# Fitting a nanobody to the helices and strand edge of PurS

How does a binder hold a surface where opposite charges sit close together, an exposed strand offers backbone hydrogen bonds, and hydrophobic side chains lie among polar ones? Every polar group it buries gives up water and needs a partner in return. That is the problem posed by this site on the phosphoribosylformylglycinamidine synthase subunit PurS from Thermoplasmatales.

Target sequence: MKAKIEVTYLPNVEDPEALSIEKNLSMLGYNGIKGLSIKKIYEFTLDDDSYNVLDEIAGRILTNPVIQSYKIIRD

Starting nanobody (VHH): QVQLVESGGGLVQAGDSLRVSCAGSGFTFSDNAMGWFRQAPGKEREFVASISIGGRTLYADSVRGRFTISRDNAESMMYLQMNSLKPEDTAVYYCAATSPDGYYGGNEDEYDYWGQGTQVTVSS

This is the structural model for those sequences.
Amino acid sequence: MKAKIEVTYLPNVEDPEALSIEKNLSMLGYNGIKGLSIKKIYEFTLDDDSYNVLDEIAGRILTNPVIQSYKIIRD
Amino acid sequence: QVQLVESGGGLVQAGDSLRVSCAGSGFTFSDNAMGWFRQAPGKEREFVASISIGGRTLYADSVRGRFTISRDNAESMMYLQMNSLKPEDTAVYYCAATSPDGYYGGNEDEYDYWGQGTQVTVSS
């Protein structure tokens, strides 16, 4: 079975990579772009579909819960 | 079918404590991330606190250190312990739940199920 863990910055935390790309887009003349968000997606193939296992991986290993959020999506 | 029912709201004085509760029914409670939101008169609804299926908590800056979210999956209950209440905490407090896909965050759009709210009023 397949599952995805999406990691993004919390709303009150600026993503430095997104800010850098937005600045570059503005310098190149793309001034109609109103915002950029970046998600890091970890894709797993699992034999077990336990929600607790995926939540443990997301919360303990893949995210810094002070600055990041996560969402788990299963097929 | 899915129901979330808040209780425990009321009128208190600044500095007091109050605990609000959320009872869930019609779904497997332990499979959902849960959260508290609030809406003051004339303001947009705002995130207060959340708790993941694994028990990880997140708090809005305005309540961190004063509020504690918890859950009791065996009783299908979620709680918000509110200490050191301020007049600015006056609002309708809403219980919310995600779909059973796992979530840690405060984005209102991720919460699919909502209660009717309980009024909390903090006088000076």

All structures and outcomes here are computed predictions, plausible but not verified by measurement. Numbering is sequential along each chain and follows no antibody scheme.

At the start, the binder's CDR2 loop lies against the helical region around target Y51 and D55, while CDR3 pairs its backbone with the target strand at Y70 and I72. Each step mutates the parent, meaning the best design so far, and is compared with it.

## 1. D101→E

What happens when an acidic side chain grows by one carbon? Binder D101, in CDR3, only grazes target Y51, I72, I73 and R74.

Result: Predicted binding is about the same, and the parent stays. E101 brushes target I72 and I73, so the position seems too peripheral for length to matter.

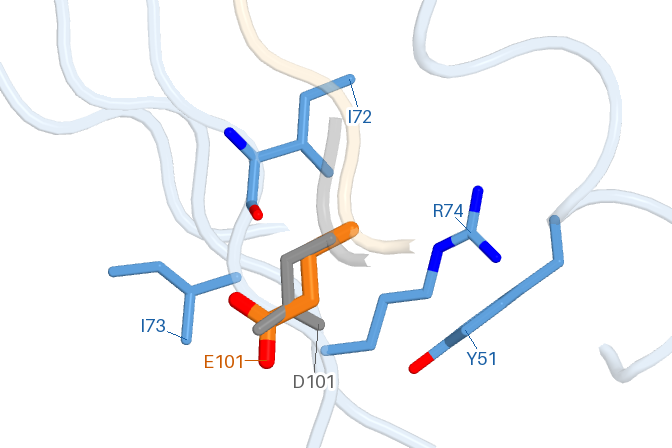
Binder D101→E beside target Y51, I72, I73 and R74, with the old side chain gray, the new one orange and target residues blue. In every panel, a dashed line is a polar contact in that particular model; a bond that most other predictions lack is treated as absent in the text.

## 2. I53→W and R56→E

How does CDR2 respond to added bulk and a reversed charge? Binder I53 rests on target Y51 and D55. Binder R56 forms a salt bridge with target D55, lies against G59 and sits near the similarly charged R60.

Result: The pair is computed to be strongly unfavorable and is dropped. No reliable binding pose emerges, so contacts cannot tell us which mutation is responsible.

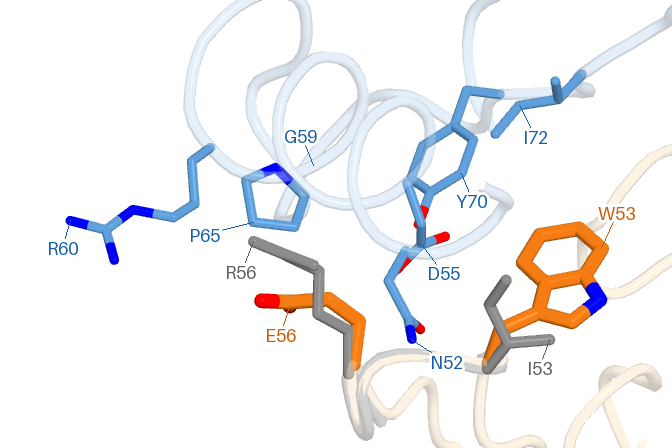
Binder I53→W and R56→E laid onto the parent's pose, with target D55, G59, R60 and Y70.

## 3. I53→W

What does the tryptophan do alone? It again replaces the isoleucine lying against target Y51 and D55.

Result: This variant is predicted to bind worse and is set aside. Its placement is uncertain, but the indole may be too large for the space beside the helix. The loss is milder than in step 2, suggesting that R56→E adds a cost in that combination.

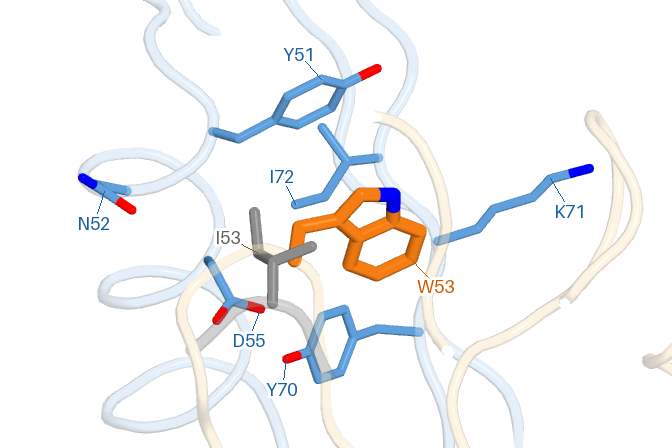
Binder I53→W near target Y51, N52, D55 and I72.

## 4. D101→E and Y104→R

What if the longer acid comes with an arginine in CDR3? Binder D101 has only glancing contacts. Binder Y104 sits against target P65 and Y70, hydrogen-bonds to the backbone of P65, and pairs its own backbone with that of Y70.

Result: The mutations are expected to help, and both enter the parent. R104 keeps the packing and backbone pairing, and trades the P65 hydrogen bond for bonds to target T63 and the backbone of Q68. E101 only skims target K71 and I72. Since it changes little alone, arginine probably supplies the gain, its guanidinium reaching acceptors that a single hydroxyl cannot span.

The pose also shifts. Binder F47 now meets target L10, binder L58 meets target V66, and binder R64 hydrogen-bonds to the V66 backbone. Binder I53 loses its packing against target D55, and binder R56 is no longer close to target R60.

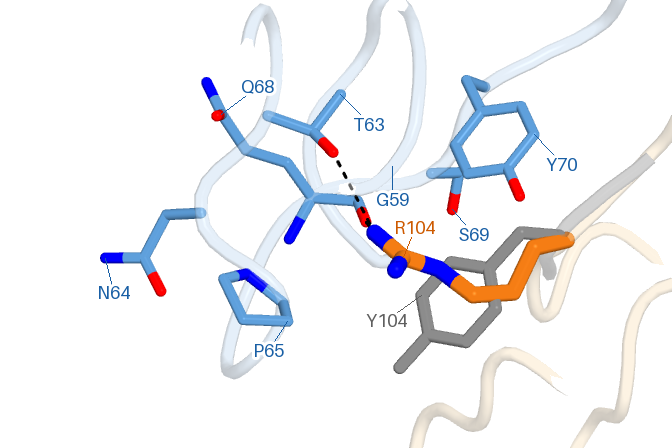
Binder Y104→R with target T63, P65, Q68 and Y70.

## 5. S52→N and Y103→L

What comes of enlarging a serine while exchanging a ring for a branched chain? Binder S52 hydrogen-bonds to target D55, and binder Y103 lies against target Y70 and K71.

Result: The combination is expected to hurt badly and is not kept. The complex cannot be modelled with confidence, and either mutation could be the cause.

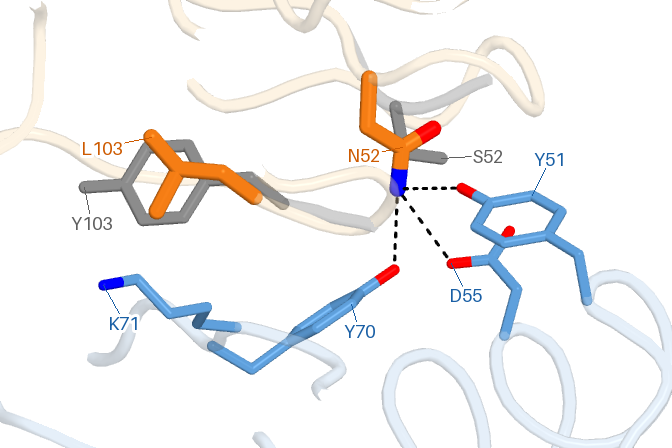
Binder S52→N and Y103→L with target Y51, D55, Y70 and K71.

## 6. Y103→N

How does a small amide fare at position 103? The tyrosine it replaces covers target Y70 and K71.

Result: This mutation is computed to be highly unfavorable, so Y103 stays. There is no dependable pose to inspect. The broad ring probably provides a surface against the target strand that a short, polar side chain cannot match.

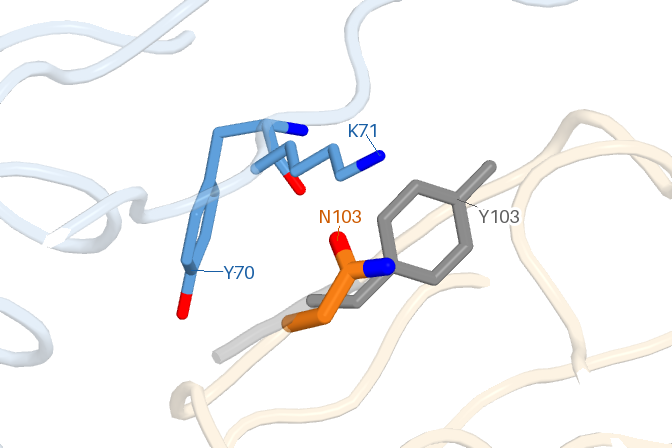
Binder Y103→N beside target Y70 and K71.

## 7. T57→R

What does a long, positive side chain do at position 57? Binder T57 makes only faint contact with target P65.

Result: The mutation is computed to be roughly neutral, and the parent is unchanged. R57 likewise just grazes P65, apparently finding no partner for its charge.

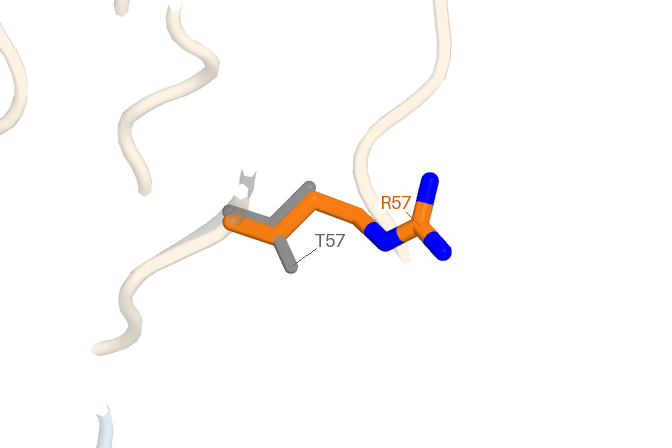
Binder T57→R, with no target residue near enough to be drawn.

## 8. L58→Y

What happens when leucine gives way to a ring? Binder L58 nestles against the hydrophobic target residues L10 and V66.

Result: With tyrosine, the design is predicted to bind much worse, and L58 stays. No trustworthy pose is found. A longer, rigid side chain may crowd this patch, or bury its hydroxyl without a partner.

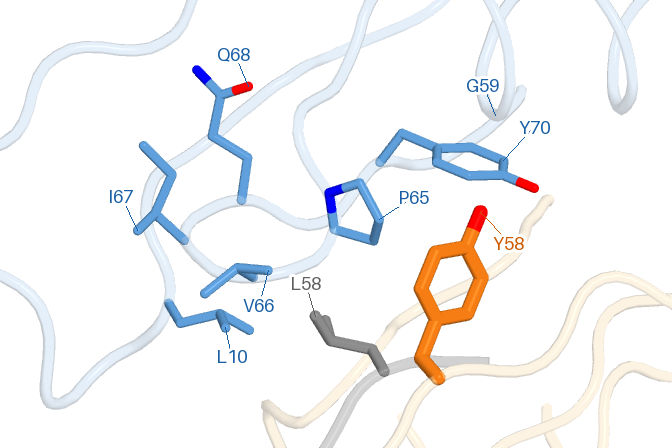
Binder L58→Y among target L10, P65, V66 and Q68.

## 9. R56→E

What does the charge reversal do alone in the present parent? Binder R56 forms a salt bridge with target D55, hydrogen-bonds to its backbone and rests on target G59.

Result: The reversal is computed to be favorable and is carried forward. Binder E56 gives up the bonds to D55, keeps the G59 contact and forms a salt bridge with target R60. Pairing with R60 may be the better use of this position because binder S52 and G54 already serve D55. The same mutation appears to hurt in step 2, alongside W53 and before the pose shift, so its value probably depends on context.

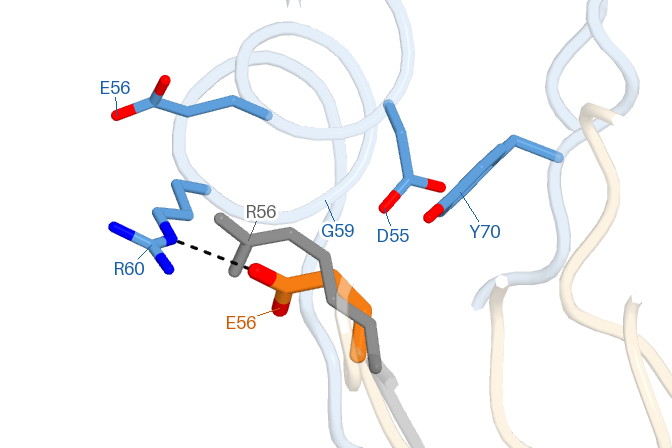
Binder R56→E with target D55, E56, G59 and R60.

## 10. E56→I and D109→P

What follows when two acids become nonpolar? Binder E56 touches target G59 and pairs with R60, while binder D109 has no lasting target contact.

Result: Together they are expected to hurt greatly, and neither is kept. The binding geometry is unresolved. Isoleucine cannot form the salt bridge and proline may distort CDR3, but the effects cannot be separated.

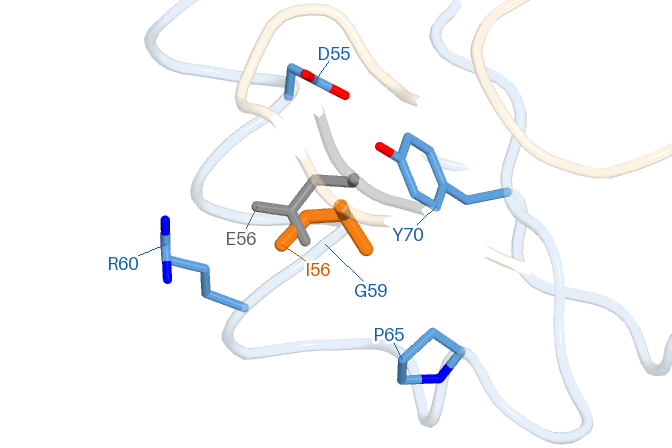
Binder E56→I near target D55, G59 and R60.

## 11. G102→L and E110→F

How does the target strand receive more hydrophobic neighbors? Binder G102 pairs backbone to backbone with target I72. Binder E110 lies along target K71 and forms a salt bridge with it.

Result: The variant is predicted to bind far worse and is discarded. It cannot be placed reliably. Leucine may disturb a backbone shape that glycine allows, and phenylalanine cannot balance the lysine's charge; either could contribute.

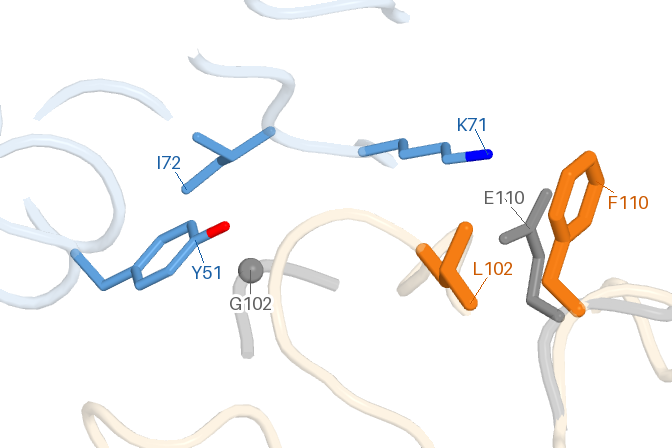
Binder G102→L and E110→F laid onto the parent's pose, with target Y51, K71 and I72.

## 12. S52→N and G105→N

What do two new amides bring? Binder S52 hydrogen-bonds to target D55, and binder G105 lightly brushes target S69.

Result: This pair is computed to be very unfavorable, leaving the parent in place. No clear pose emerges. S52→N also appears in step 5, which casts suspicion on it, but losing a glycine could independently strain CDR3.

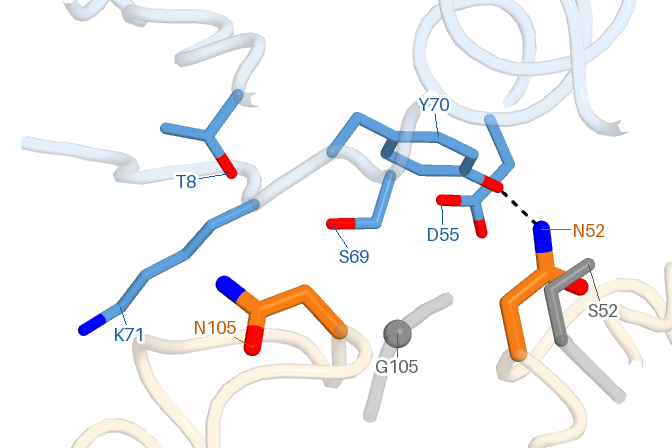
Binder S52→N and G105→N with target T8, D55, S69 and Y70.

## 13. L58→Y and R104→L

What if tyrosine at 58 is paired with leucine at 104? Binder L58 now contacts target L10 and the stretch from V66 to S69. Binder R104 lies against target P65 and Y70 and hydrogen-bonds to T63 and the backbones of Q68 and Y70.

Result: Much worse binding is predicted, and both mutations are dropped. The pose is again uncertain. L58→Y is already damaging alone, so we learn little about L104, although its side chain cannot make arginine's hydrogen bonds.

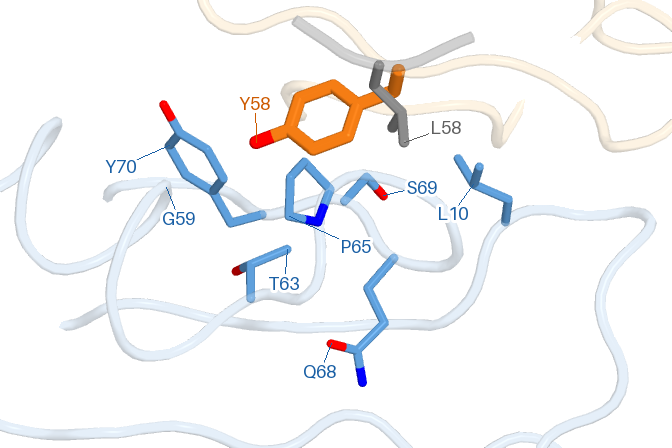
Binder L58→Y near target L10, P65, Q68 and S69.

## 14. L58→A and N107→D

What happens when position 58 shrinks and CDR3 gains an acid? Binder L58 touches target L10 and V66 through S69, whereas binder N107 has no persistent contact.

Result: The design is predicted to bind better and becomes the parent. A58 packs only against target L10, binder F47 gains contact with target P11, and D107 still has no steady partner. Alanine may relieve crowding, which would fit tyrosine's poor showing here. However, neither mutation is tested alone, and D107 could act through charge or loop shape.

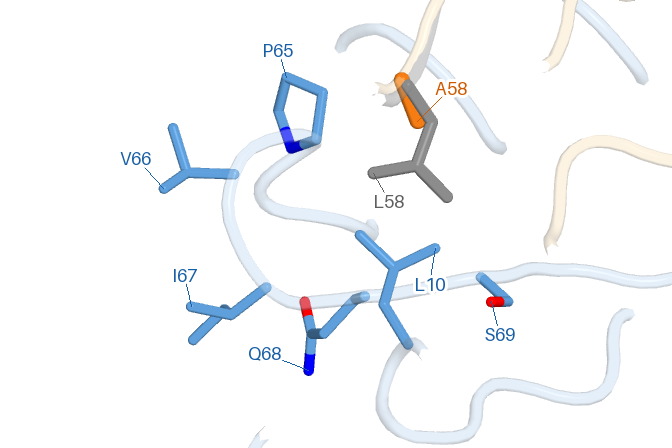
Binder L58→A with target L10, V66, I67, Q68 and S69.

## 15. E56→R and R104→Y

How do two starting residues behave in this newer background? Binder E56 rests on target G59 and pairs with R60, though it also lies near the negative D55. Binder R104 holds target T63, P65, Q68 and Y70.

Result: Reverting both is expected to hurt severely, so the parent stands. Binder R56 forms salt bridges with target D55 and E56, and Y104 regains its bond to the target P65 backbone. Elsewhere, binder S52 and G54 lose their hydrogen bonds to D55, and binder F47 leaves target L10. The new salt bridges apparently do not repay these wider losses.

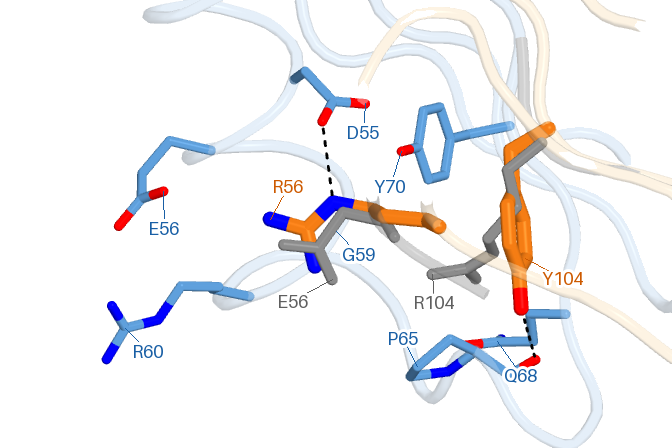
Binder E56→R and R104→Y with target D55, E56, R60, P65 and Y70.

## 16. S52→G and Y59→F

What is the effect of removing two hydroxyl groups? Binder S52 hydrogen-bonds to target D55, while binder Y59 scarcely reaches target L10.

Result: The change is computed to be strongly unfavorable and is not adopted. G52 has no bond to D55 and merely grazes target Y70, F59 remains marginal, and binder E56 is no longer near D55. The lost hydrogen bond is a plausible cause, though the serine mutation is not isolated.

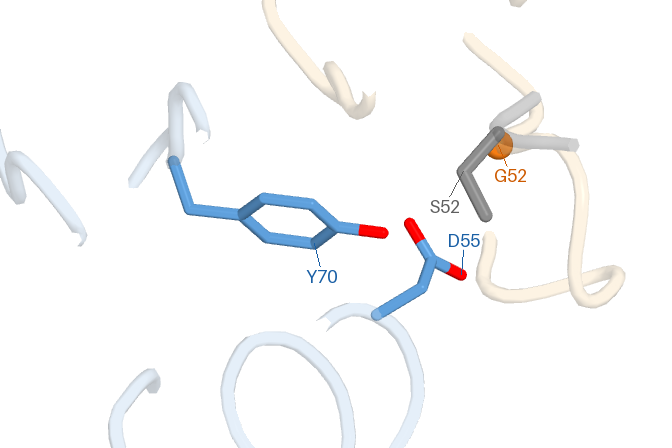
Binder S52→G beside target D55 and Y70.

## 17. Y111→F

What about removing a hydroxyl in CDR3? Binder Y111 makes no consistent contact with the target.

Result: The variant is predicted to bind about as well as the parent, which is retained. F111 also stays clear of the target, so the hydroxyl seems to matter little.

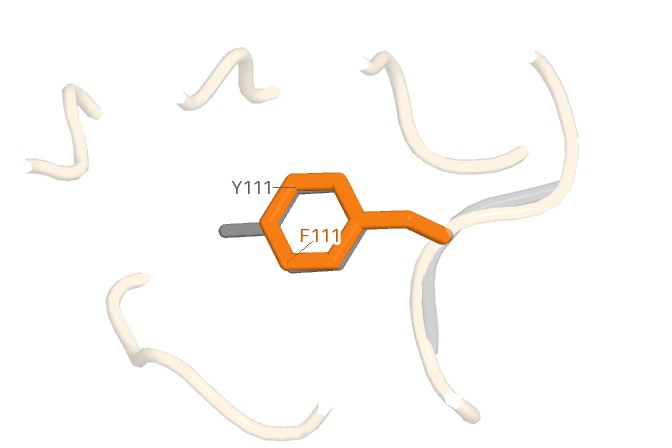
Binder Y111→F, with no target residue close enough to show.

## 18. S52→R and G54→N

How do larger polar groups fare next to target D55? Binder S52 hydrogen-bonds to that aspartate, as does the backbone of binder G54.

Result: These mutations are expected to hurt substantially and are left behind. No convincing pose results. Arginine could in principle pair with aspartate, but this closely fitted turn may lack room for one or both replacements.

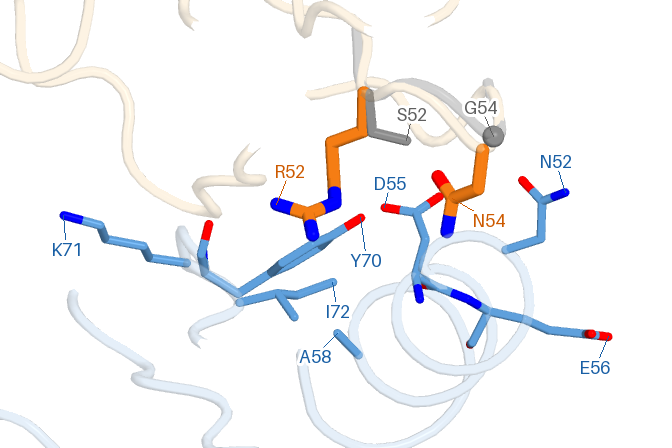
Binder S52→R and G54→N laid onto the parent's pose, with target N52, D55, E56 and Y70.

## 19. G54→S and Y103→V

What if CDR2 gains a hydroxyl while CDR3 trades a ring for valine? Binder G54 bonds through its backbone to target D55, and binder Y103 covers target Y70 and K71.

Result: The variant is predicted to bind far worse, and the parent stays. S54 keeps the backbone bond and adds packing and a side-chain hydrogen bond to D55. Binder I53 gains contact with target N52, and binder E56 no longer sits near D55. V103, however, touches K71 without reaching Y70. Losing the ring may outweigh the gains, consistent with step 6, although a cost from S54 cannot be excluded.

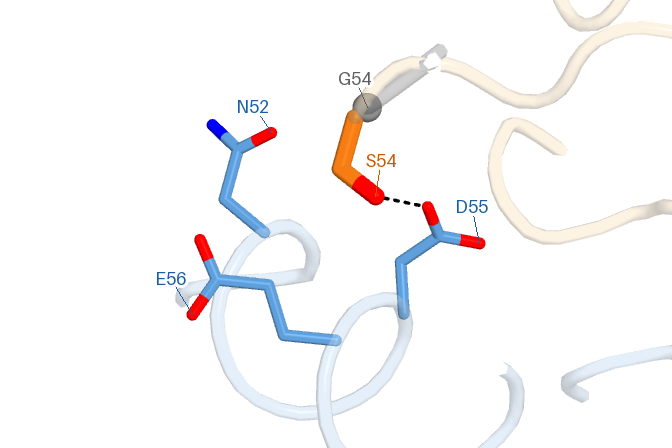
Binder G54→S with target N52, D55 and E56.

## The resulting design

The best design is the one from step 14, which carries R56→E, L58→A, D101→E, Y104→R and N107→D. It is predicted to bind far better than the starting nanobody, and its interface is modelled with confidence.

Final sequence: QVQLVESGGGLVQAGDSLRVSCAGSGFTFSDNAMGWFRQAPGKEREFVASISIGGETAYADSVRGRFTISRDNAESMMYLQMNSLKPEDTAVYYCAATSPEGYRGGDEDEYDYWGQGTQVTVSS

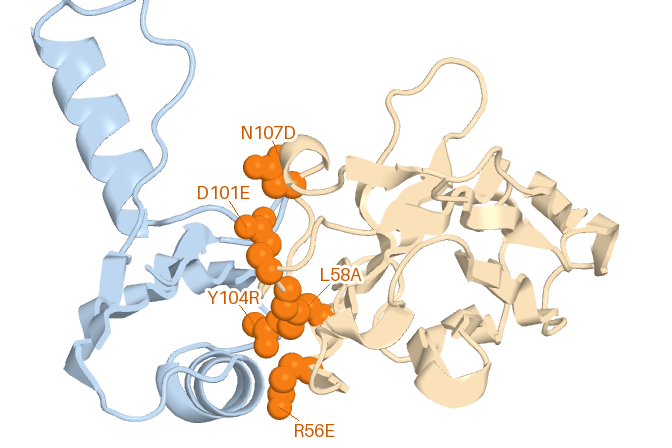
The whole final complex, with the target pale blue, the binder pale orange and the side chains that differ from the start as orange spheres.

## What does this target want from a binder?

Along the target strand, the predictions favor backbone pairing from binder G102 and R104 to target I72 and Y70. They favor an aromatic ring at binder 103 over target Y70 and K71, and an arginine at 104 that reaches target T63 and the Q68 backbone. The best design also keeps an acid at 110 against target K71.

At the helix, they favor a compact CDR2, with binder S52 and the G54 backbone bonding to target D55 and a moderately sized hydrophobic residue at 53 against target Y51. With R104 in place, glutamate at binder 56 is preferred to arginine and pairs with target R60. Around the target loops, framework F47 covers target L10 and P11, framework R64 bonds to the target V66 backbone, and an aliphatic residue as small as alanine suits binder 58.

The predictions argue against bulky rings at binder 53 and 58, and against removing the ring at 103. Replacing binder S52, G54, G102, G105 or E110, or placing proline at 109, also looks risky, though that evidence comes only from paired mutations. The single mutations tried at binder 57, 101 and 111 are expected to make little difference to binding.